# Reshaping a minibinder against a Clostridiaceae UPF0102 protein

The starting design is a 90-residue helical minibinder that lays its second and third helices against the UPF0102 protein SAMN06296020_103104 from Clostridiaceae.

Target sequence: MNQVTGKAGEQAALKHLIENGYQLVHRNYRCRLGEVDLIMRREKMLIFVEVKTRKSTQYGLPRESVTYAKQKKIYQIAQQYIQRYRINHLLFRFDVIEILCKNGEEQINHIENAFFFNG

Starting binder sequence: QKKKLFDDPDDAAFFRALLKEFAEEFLQLLRQFRPGETDFAYAQNRFYQLFNRFAKKHGLDPRIARRAYRFFFRFFFRQIERYQRILRRQ

Here is the predicted structure of the unmutated complex.
Amino acid sequence: MNQVTGKAGEQAALKHLIENGYQLVHRNYRCRLGEVDLIMRREKMLIFVEVKTRKSTQYGLPRESVTYAKQKKIYQIAQQYIQRYRINHLLFRFDVIEILCKNGEEQINHIENAFFFNG
Amino acid sequence: QKKKLFDDPDDAAFFRALLKEFAEEFLQLLRQFRPGETDFAYAQNRFYQLFNRFAKKHGLDPRIARRAYRFFFRFFFRQIERYQRILRRQ
């Protein structure tokens, strides 16, 4: 039986992104501010991806893992990353990928520009 | 019951006016860039700040704000592309 775990969901998201022309830059990037699941690049865009694995019991619930506090933290990590690796010449974006495991199949919902910084 | 963002004449007129105001302020921001500026992450952070002020100023609910953001981001992206083409010709 296929069970969706955080690692399995992350791998499914990565496969989806690669199949859609994204290039992996960092996986599970960690710094003092926290971590980001996937950092991808597509052309002149650097994309910071939050992967959410949804269980059947959570179907239809709000996306609580991408709270305002989480969005701010991911934005701060993104700014630290851009500064550290000197990639100010790229645009950047925050995406969410939701993975729902239903009847042993994975359903992927890729939400581009899922959130923006609201200070 | 729900209306498409730009199919309703009243909604469309509102968003056209909002976009015009936003575009005027954003283009003013771009004119403050030094010639040869390539720090597009900085430009994008200023775009976020401007959009957040507009969303608060006009009291946009989160759903409408998200749709407006995606539309305004395409405008932002087109302006950056235009600017980049100008830089390459210098």

All structures here are computed, and each effect comes from comparing predicted interfaces rather than from measurement.

The binder's helix 2 runs from the target's Asn88 loop across Phe92, on a strand, toward Phe116 and Asn118, passing the helical residues Tyr75, Gln79 and Ile82. Helix 3 brings aromatic side chains against the target's Met45, Leu91 and Phe116. Each step edits the incumbent, the best design so far.

## Step 1: A41L

The binder's Ala41 nestles among the target's Ile82, Asn88 and Phe92, with a backbone hydrogen bond to Asn88. With leucine here, binding is expected to decrease relative to the incumbent. The variant has no reliable placement, perhaps because leucine reaches too far for this niche.

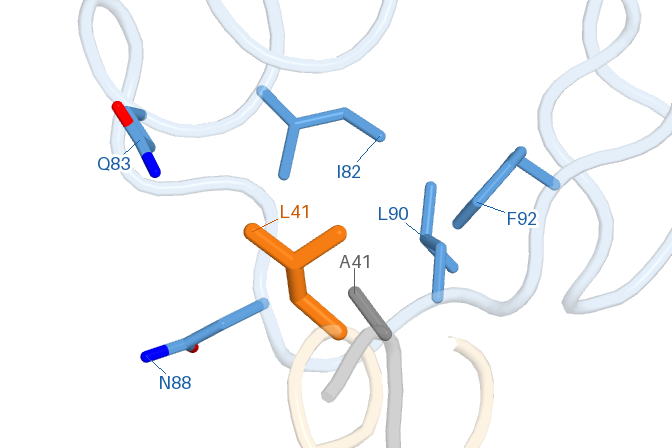
A41L beside target Ile82, Asn88 and Phe92, with the old side chain gray, the new one orange and target residues blue. These views use one predicted model apiece and draw its polar contacts as dashes; some don't hold up in repeat predictions, and the text doesn't count them.

## Step 2: A41H/R70H/F73W

Alongside Ala41, this changes the binder's Arg70, which hydrogen-bonds to the backbone of target Glu112, and Phe73, which rests on target Met45. The trio makes predicted binding much weaker. No dependable pose emerges. Larger rings at 41 and 73 could crowd the interface, but the edits cannot be separated.

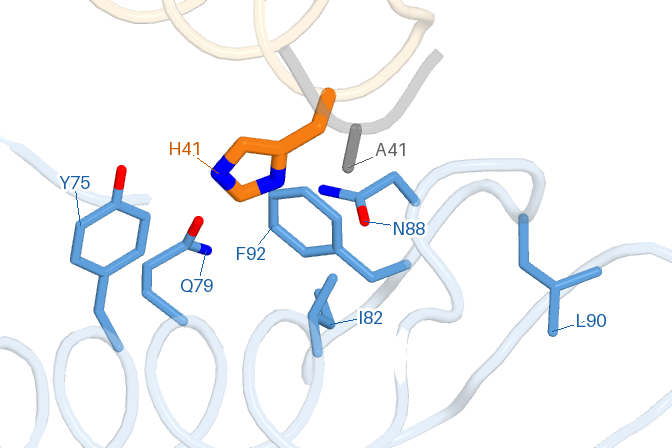
A41H, overlaid on the earlier pose, near target Ile82, Asn88 and Phe92.

## Step 3: N45K/Y48W/Y69F

The binder's Asn45 hydrogen-bonds to target Tyr75 and Gln79 and touches Phe92. Its Tyr48 lies against Tyr75, Phe92, Phe116 and Phe117, and its Tyr69 against Phe116. Modelled binding suffers badly, and the docking becomes uncertain. A long lysine may not reproduce asparagine's hydrogen bonds, though the bulkier tryptophan or the missing hydroxyl at 69 could also matter.

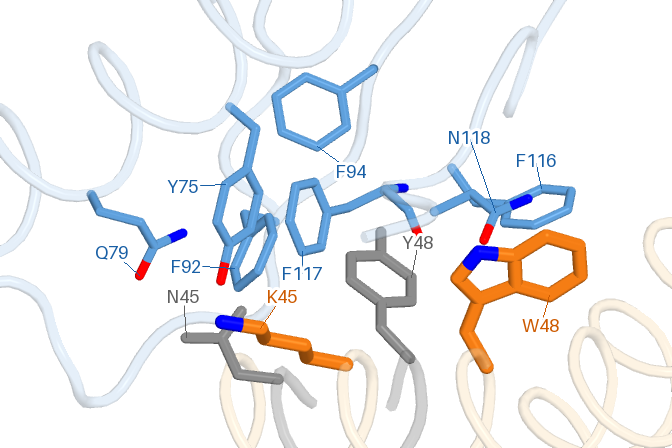
Y48W and N45K, overlaid on the earlier pose, near target Tyr75, Gln79, Phe92 and Phe116.

## Step 4: A41E

Glutamate replaces the binder's alanine between target Ile82, Asn88 and Phe92. The prediction flags a large possible affinity loss. There is no trustworthy pose to inspect, but burying a carboxylate against isoleucine and phenylalanine would be costly.

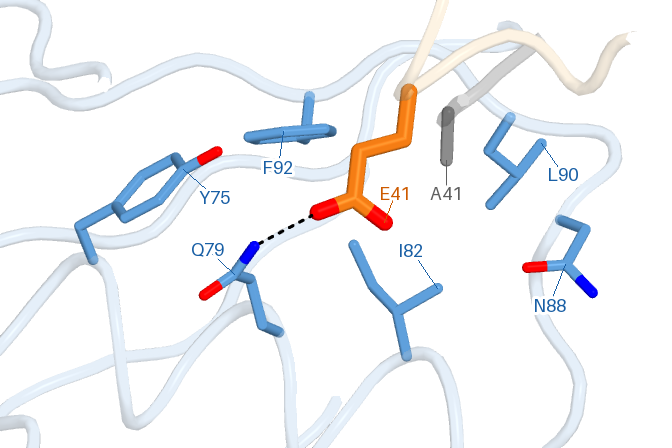
A41E with target Ile82, Asn88 and Phe92.

## Step 5: F77A

The binder's Phe77 leans on target Leu91. Trimming it to alanine keeps predicted affinity about the same. Ala77 only grazes Leu91, while binder Asn52 gains a hydrogen bond to target Asn118. The ring appears dispensable, but the starting design remains the incumbent.

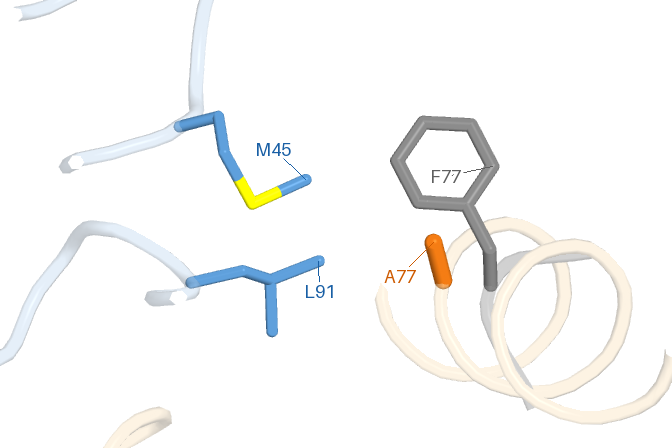
F77A with target Met45 and Leu91.

## Step 6: Y69I

The binder's Tyr69 sits against target Phe116. With isoleucine substituted, binding is expected to fall far below the incumbent's. The complex is no longer well defined, and I suspect that a short, branched side chain cannot replace the broad face of a ring.

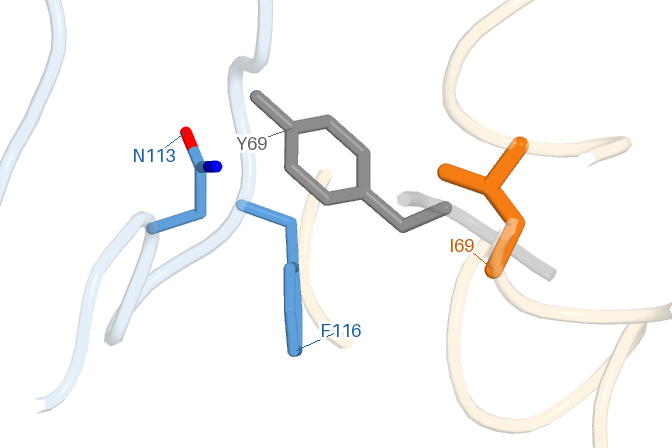
Y69I with target Asn113 and Phe116.

## Step 7: D39G

The binder's Asp39, in the loop before helix 2, touches target Asn88. Glycine makes predicted binding weaker and leaves the pose in doubt. Removing the side chain may both sacrifice that contact and loosen the entry to the helix.

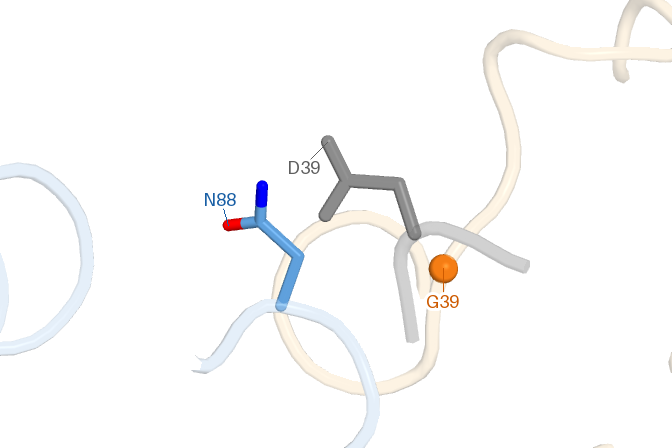
D39G with target Asn88.

## Step 8: Y69R

Arginine now replaces the binder's tyrosine opposite target Phe116. Computed binding suffers heavily, with no convincing placement. Arginine can stack on aromatic rings, but its flexibility and charge seem a poor substitute here.

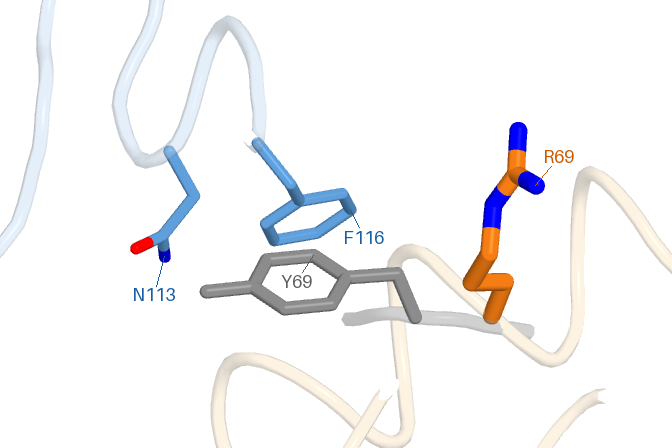
Y69R with target Asn113 and Phe116.

## Step 9: F51V

The binder's Phe51 meets the same target Phe116 from helix 2. Valine is flagged for a large predicted loss of affinity. The binder finds no settled position, plausibly because valine is too short to cover Phe116 or to support the binder's own packing.

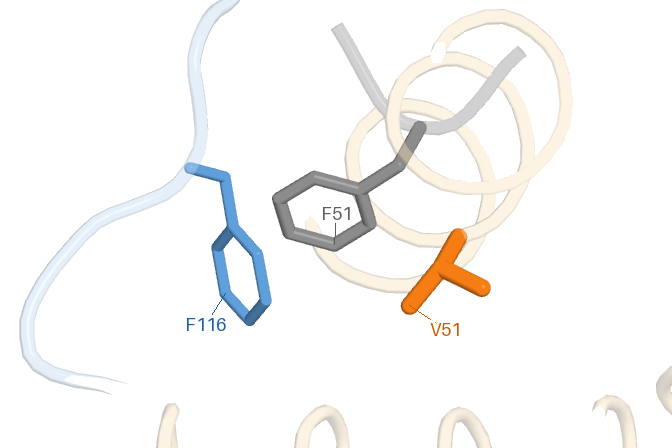
F51V with target Phe116.

## Step 10: F40L/Q44D

The binder's Phe40 contacts target His89 and makes a backbone hydrogen bond with Asn88. Its Gln44 lies on target Phe92 and hydrogen-bonds to that residue's backbone. The pair sharply lowers predicted affinity, leaving no credible pose. Aspartate is shorter than glutamine and lacks its donor group, a possible cause, although F40L may contribute.

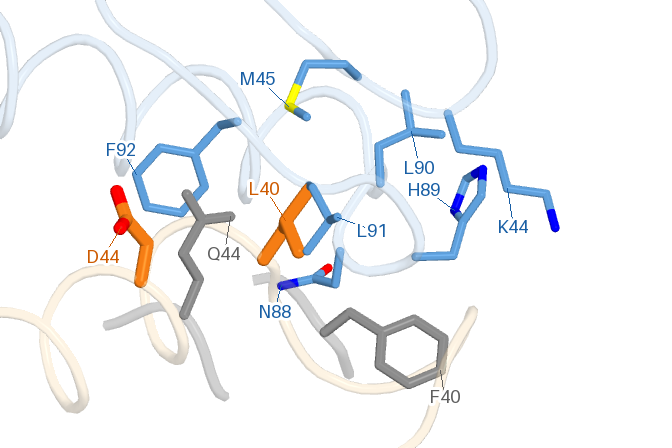
F40L and Q44D, overlaid on the earlier pose, near target Asn88, His89, Leu91 and Phe92.

## Step 11: A41V/Y48I

These edits change the binder's Ala41, by target Ile82, Asn88 and Phe92, and Tyr48, by Tyr75, Phe92, Phe116 and Phe117. Binding is expected to increase greatly, and the variant becomes the incumbent.

Val41 keeps alanine's contacts, including the backbone hydrogen bond, while Ile48 retains only Phe92. Elsewhere, binder Arg88 no longer sits near the like-charged target Lys44. Compact valine may fill a niche too tight for leucine or glutamate, and isoleucine may let the helix seat better. Neither is tested alone, so the credit belongs to the pair.

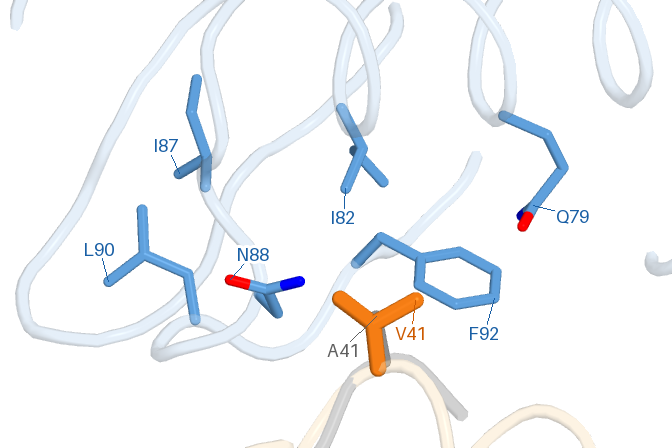
A41V with target Ile82, Asn88 and Phe92.

## Step 12: F40M/R63M/R88I

The binder's Phe40 lies at target Asn88 and His89, its Arg63 just brushes the target's own Arg63, and its Arg88 has no persistent partner. Together the edits make modelled binding weaker than the incumbent's. Met40 keeps the backbone bond and contacts His89, Leu90 and Leu91, while Met63 and Ile88 make no lasting contact. These contacts do not explain the decline.

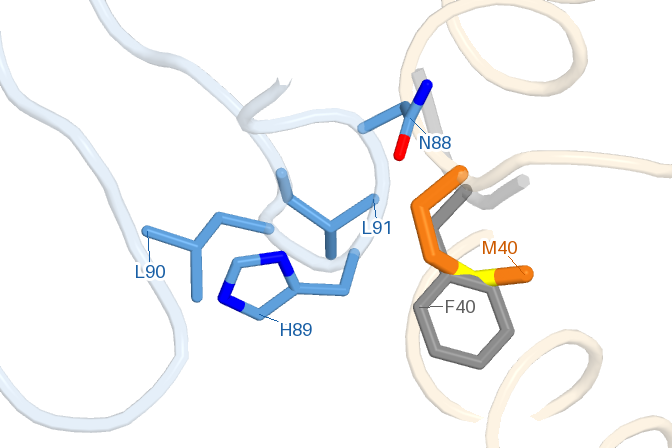
F40M with target Asn88, His89, Leu90 and Leu91.

## Step 13: Y69N

The binder's Tyr69, still against target Phe116, becomes asparagine. Predicted binding suffers severely, and the pose is unresolved. Branched, charged and small polar replacements have now all scored poorly, suggesting that the aromatic ring is what matters.

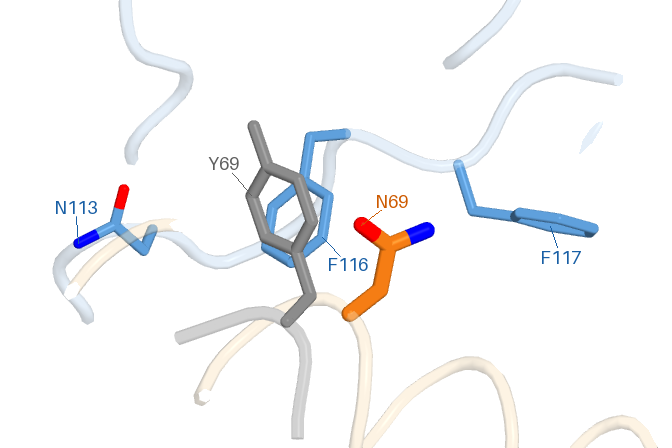
Y69N with target Asn113, Phe116 and Phe117.

## Step 14: F73N

The binder's Phe73 covers target Met45. Asparagine here raises the flag of a large predicted affinity loss. Asn73 hydrogen-bonds to target Asn113 but gives up Met45. An exposed hydrogen bond competes with water and probably cannot repay the lost hydrophobic burial.

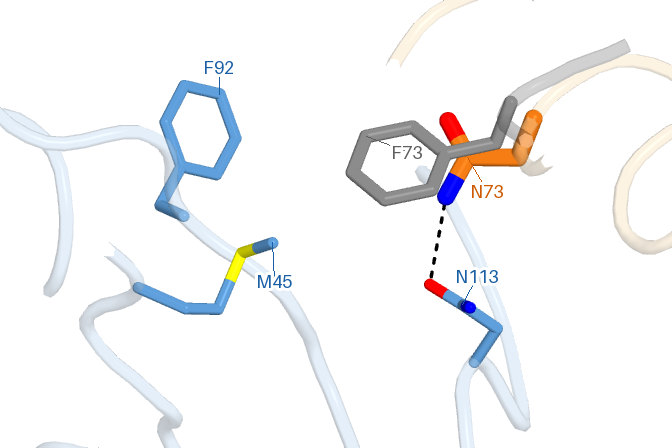
F73N with target Met45, Phe92 and Asn113.

## Step 15: R66Q/R70K

In the incumbent, binder Arg66 forms a salt bridge with target Glu64, and Arg70 skims Glu112 and Asn113. The pair leaves predicted affinity essentially unchanged and is not kept. Gln66 contacts target Phe115 and Phe116 and hydrogen-bonds to the Phe116 backbone, while Lys70 rests on Asn113. These gains may simply offset the salt bridge.

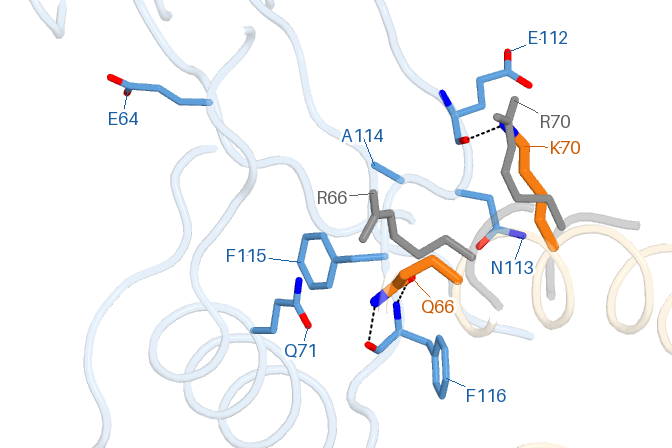
R66Q and R70K with target Glu64, Asn113, Phe115 and Phe116.

## Step 16: T38S/Q44I

The binder's Thr38 lightly touches target Asn88 and His89, while Gln44 lies across Leu91 and Phe92 and bonds to the Phe92 backbone. With both edits, binding is expected to drop steeply. No firm pose remains. Isoleucine cannot make glutamine's hydrogen bond, which would fit step 10, though neither step isolates position 44.

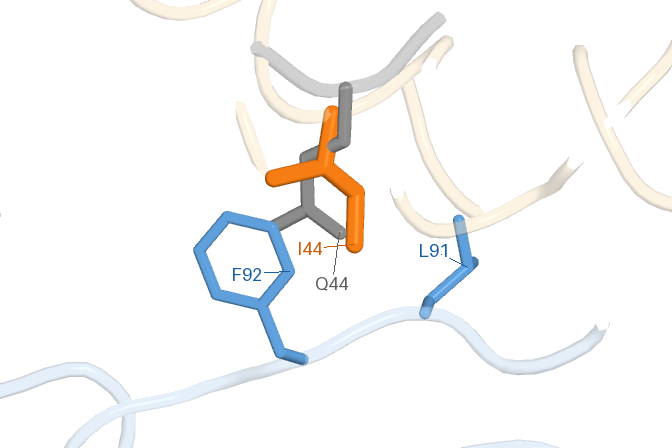
Q44I, overlaid on the earlier pose, with target Leu91 and Phe92.

## Step 17: D39R/A43I/F77Q

The binder's Asp39 touches target Asn88, Ala43 has no regular target contact, and Phe77 now meets Met45 and Leu91. The combination makes predicted binding stronger and becomes the incumbent, retaining A41V/Y48I.

Arg39 still touches Asn88, Ile43 stays off the target, and Gln77 only brushes its neighbours. Binder Arg88 even returns toward target Lys44. The contacts offer no clear explanation, although shedding the ring at 77 agrees with step 5.

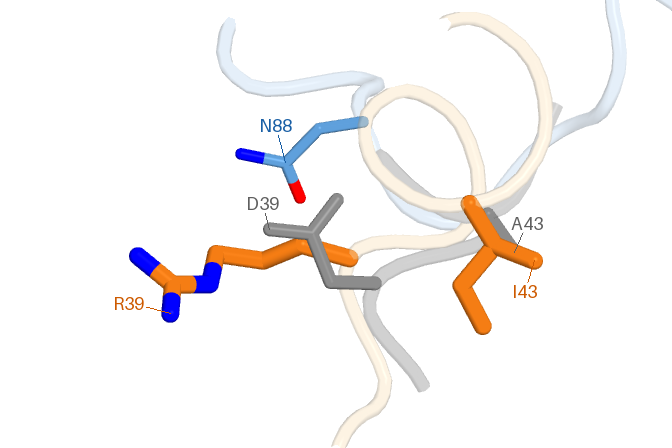
D39R and A43I with target Asn88.

## Step 18: R66N

The binder's Arg66 now makes only glancing contact with target Glu64, Ala114 and Phe116. With asparagine, modelled binding is about unaffected, so the incumbent stands. Asn66 settles against Phe116. As with glutamine in step 15, this position appears tolerant of polar substitutions.

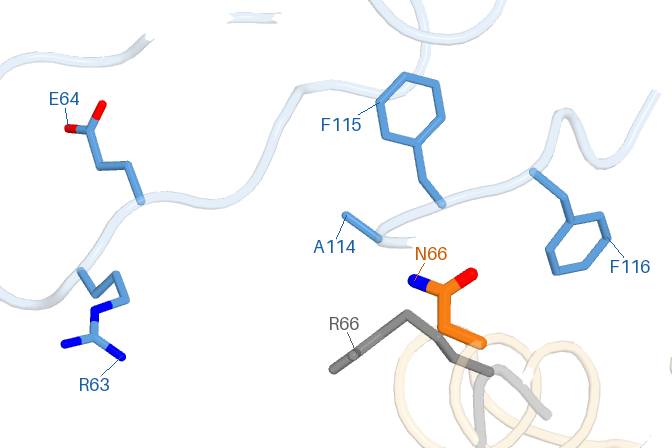
R66N with target Glu64, Ala114 and Phe116.

## Step 19: N52T

The binder's Asn52 hydrogen-bonds to the backbone of target Phe117 and touches Asn118. The prediction flags an affinity gain for threonine, and the edit is kept. Thr52 loses the hydrogen bond but stays against Asn118, which binder Ile48 now also reaches. Snugger packing may outweigh the lost polar contact.

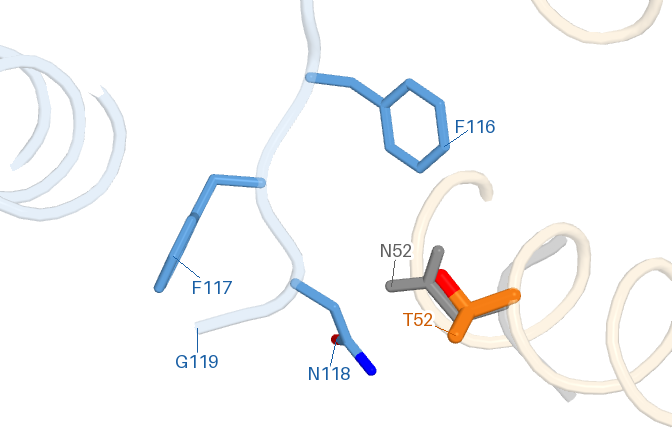
N52T with target Phe116, Phe117 and Asn118.

## The resulting design: D39R/A41V/A43I/Y48I/N52T/F77Q

The overall best combines steps 11, 17 and 19. It is predicted to bind far better than the start, with a confidently modelled interface.

Final binder sequence: QKKKLFDDPDDAAFFRALLKEFAEEFLQLLRQFRPGETRFVYIQNRFIQLFTRFAKKHGLDPRIARRAYRFFFRFFQRQIERYQRILRRQ

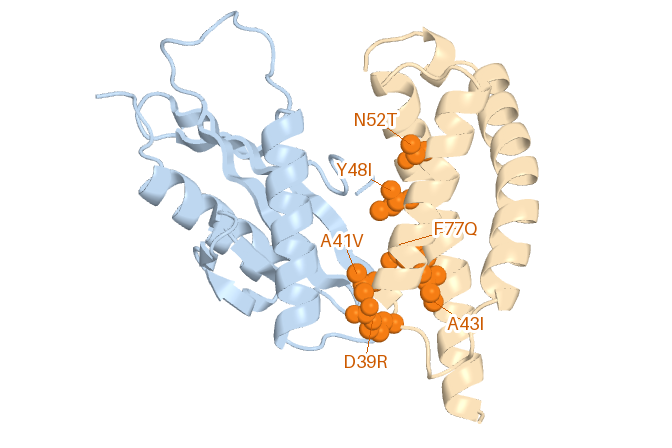
The final complex, with the target pale blue, the binder pale orange and side chains that differ from the start as orange spheres.

## What the predictions favor for this target

The clearest preference is for large hydrophobic rings: binder Phe51 and Tyr69 against target Phe116, and Phe73 over target Met45. Around target Phe92, the predictions favor compact branched side chains, with binder Val41 and Ile48 supported as a pair and Thr52 continuing the surface toward target Asn118.

The best design also preserves hydrogen bonds from the binder's Phe40 backbone to target Asn88, from Gln44 to the Phe92 backbone, and from Asn45 to Tyr75 and Gln79. Keeping these residues is prudent, although they were only edited in combinations. Binder Phe76 and Ile80, both untested, cover target Leu91.

Positions 66 and 77 offer latitude, and 39 accommodates arginine in combination. The predictions argue against glycine at 39, long or charged side chains at 41, and trading the rings at 51, 69 or 73 for non-aromatic residues, even when a new hydrogen bond is on offer.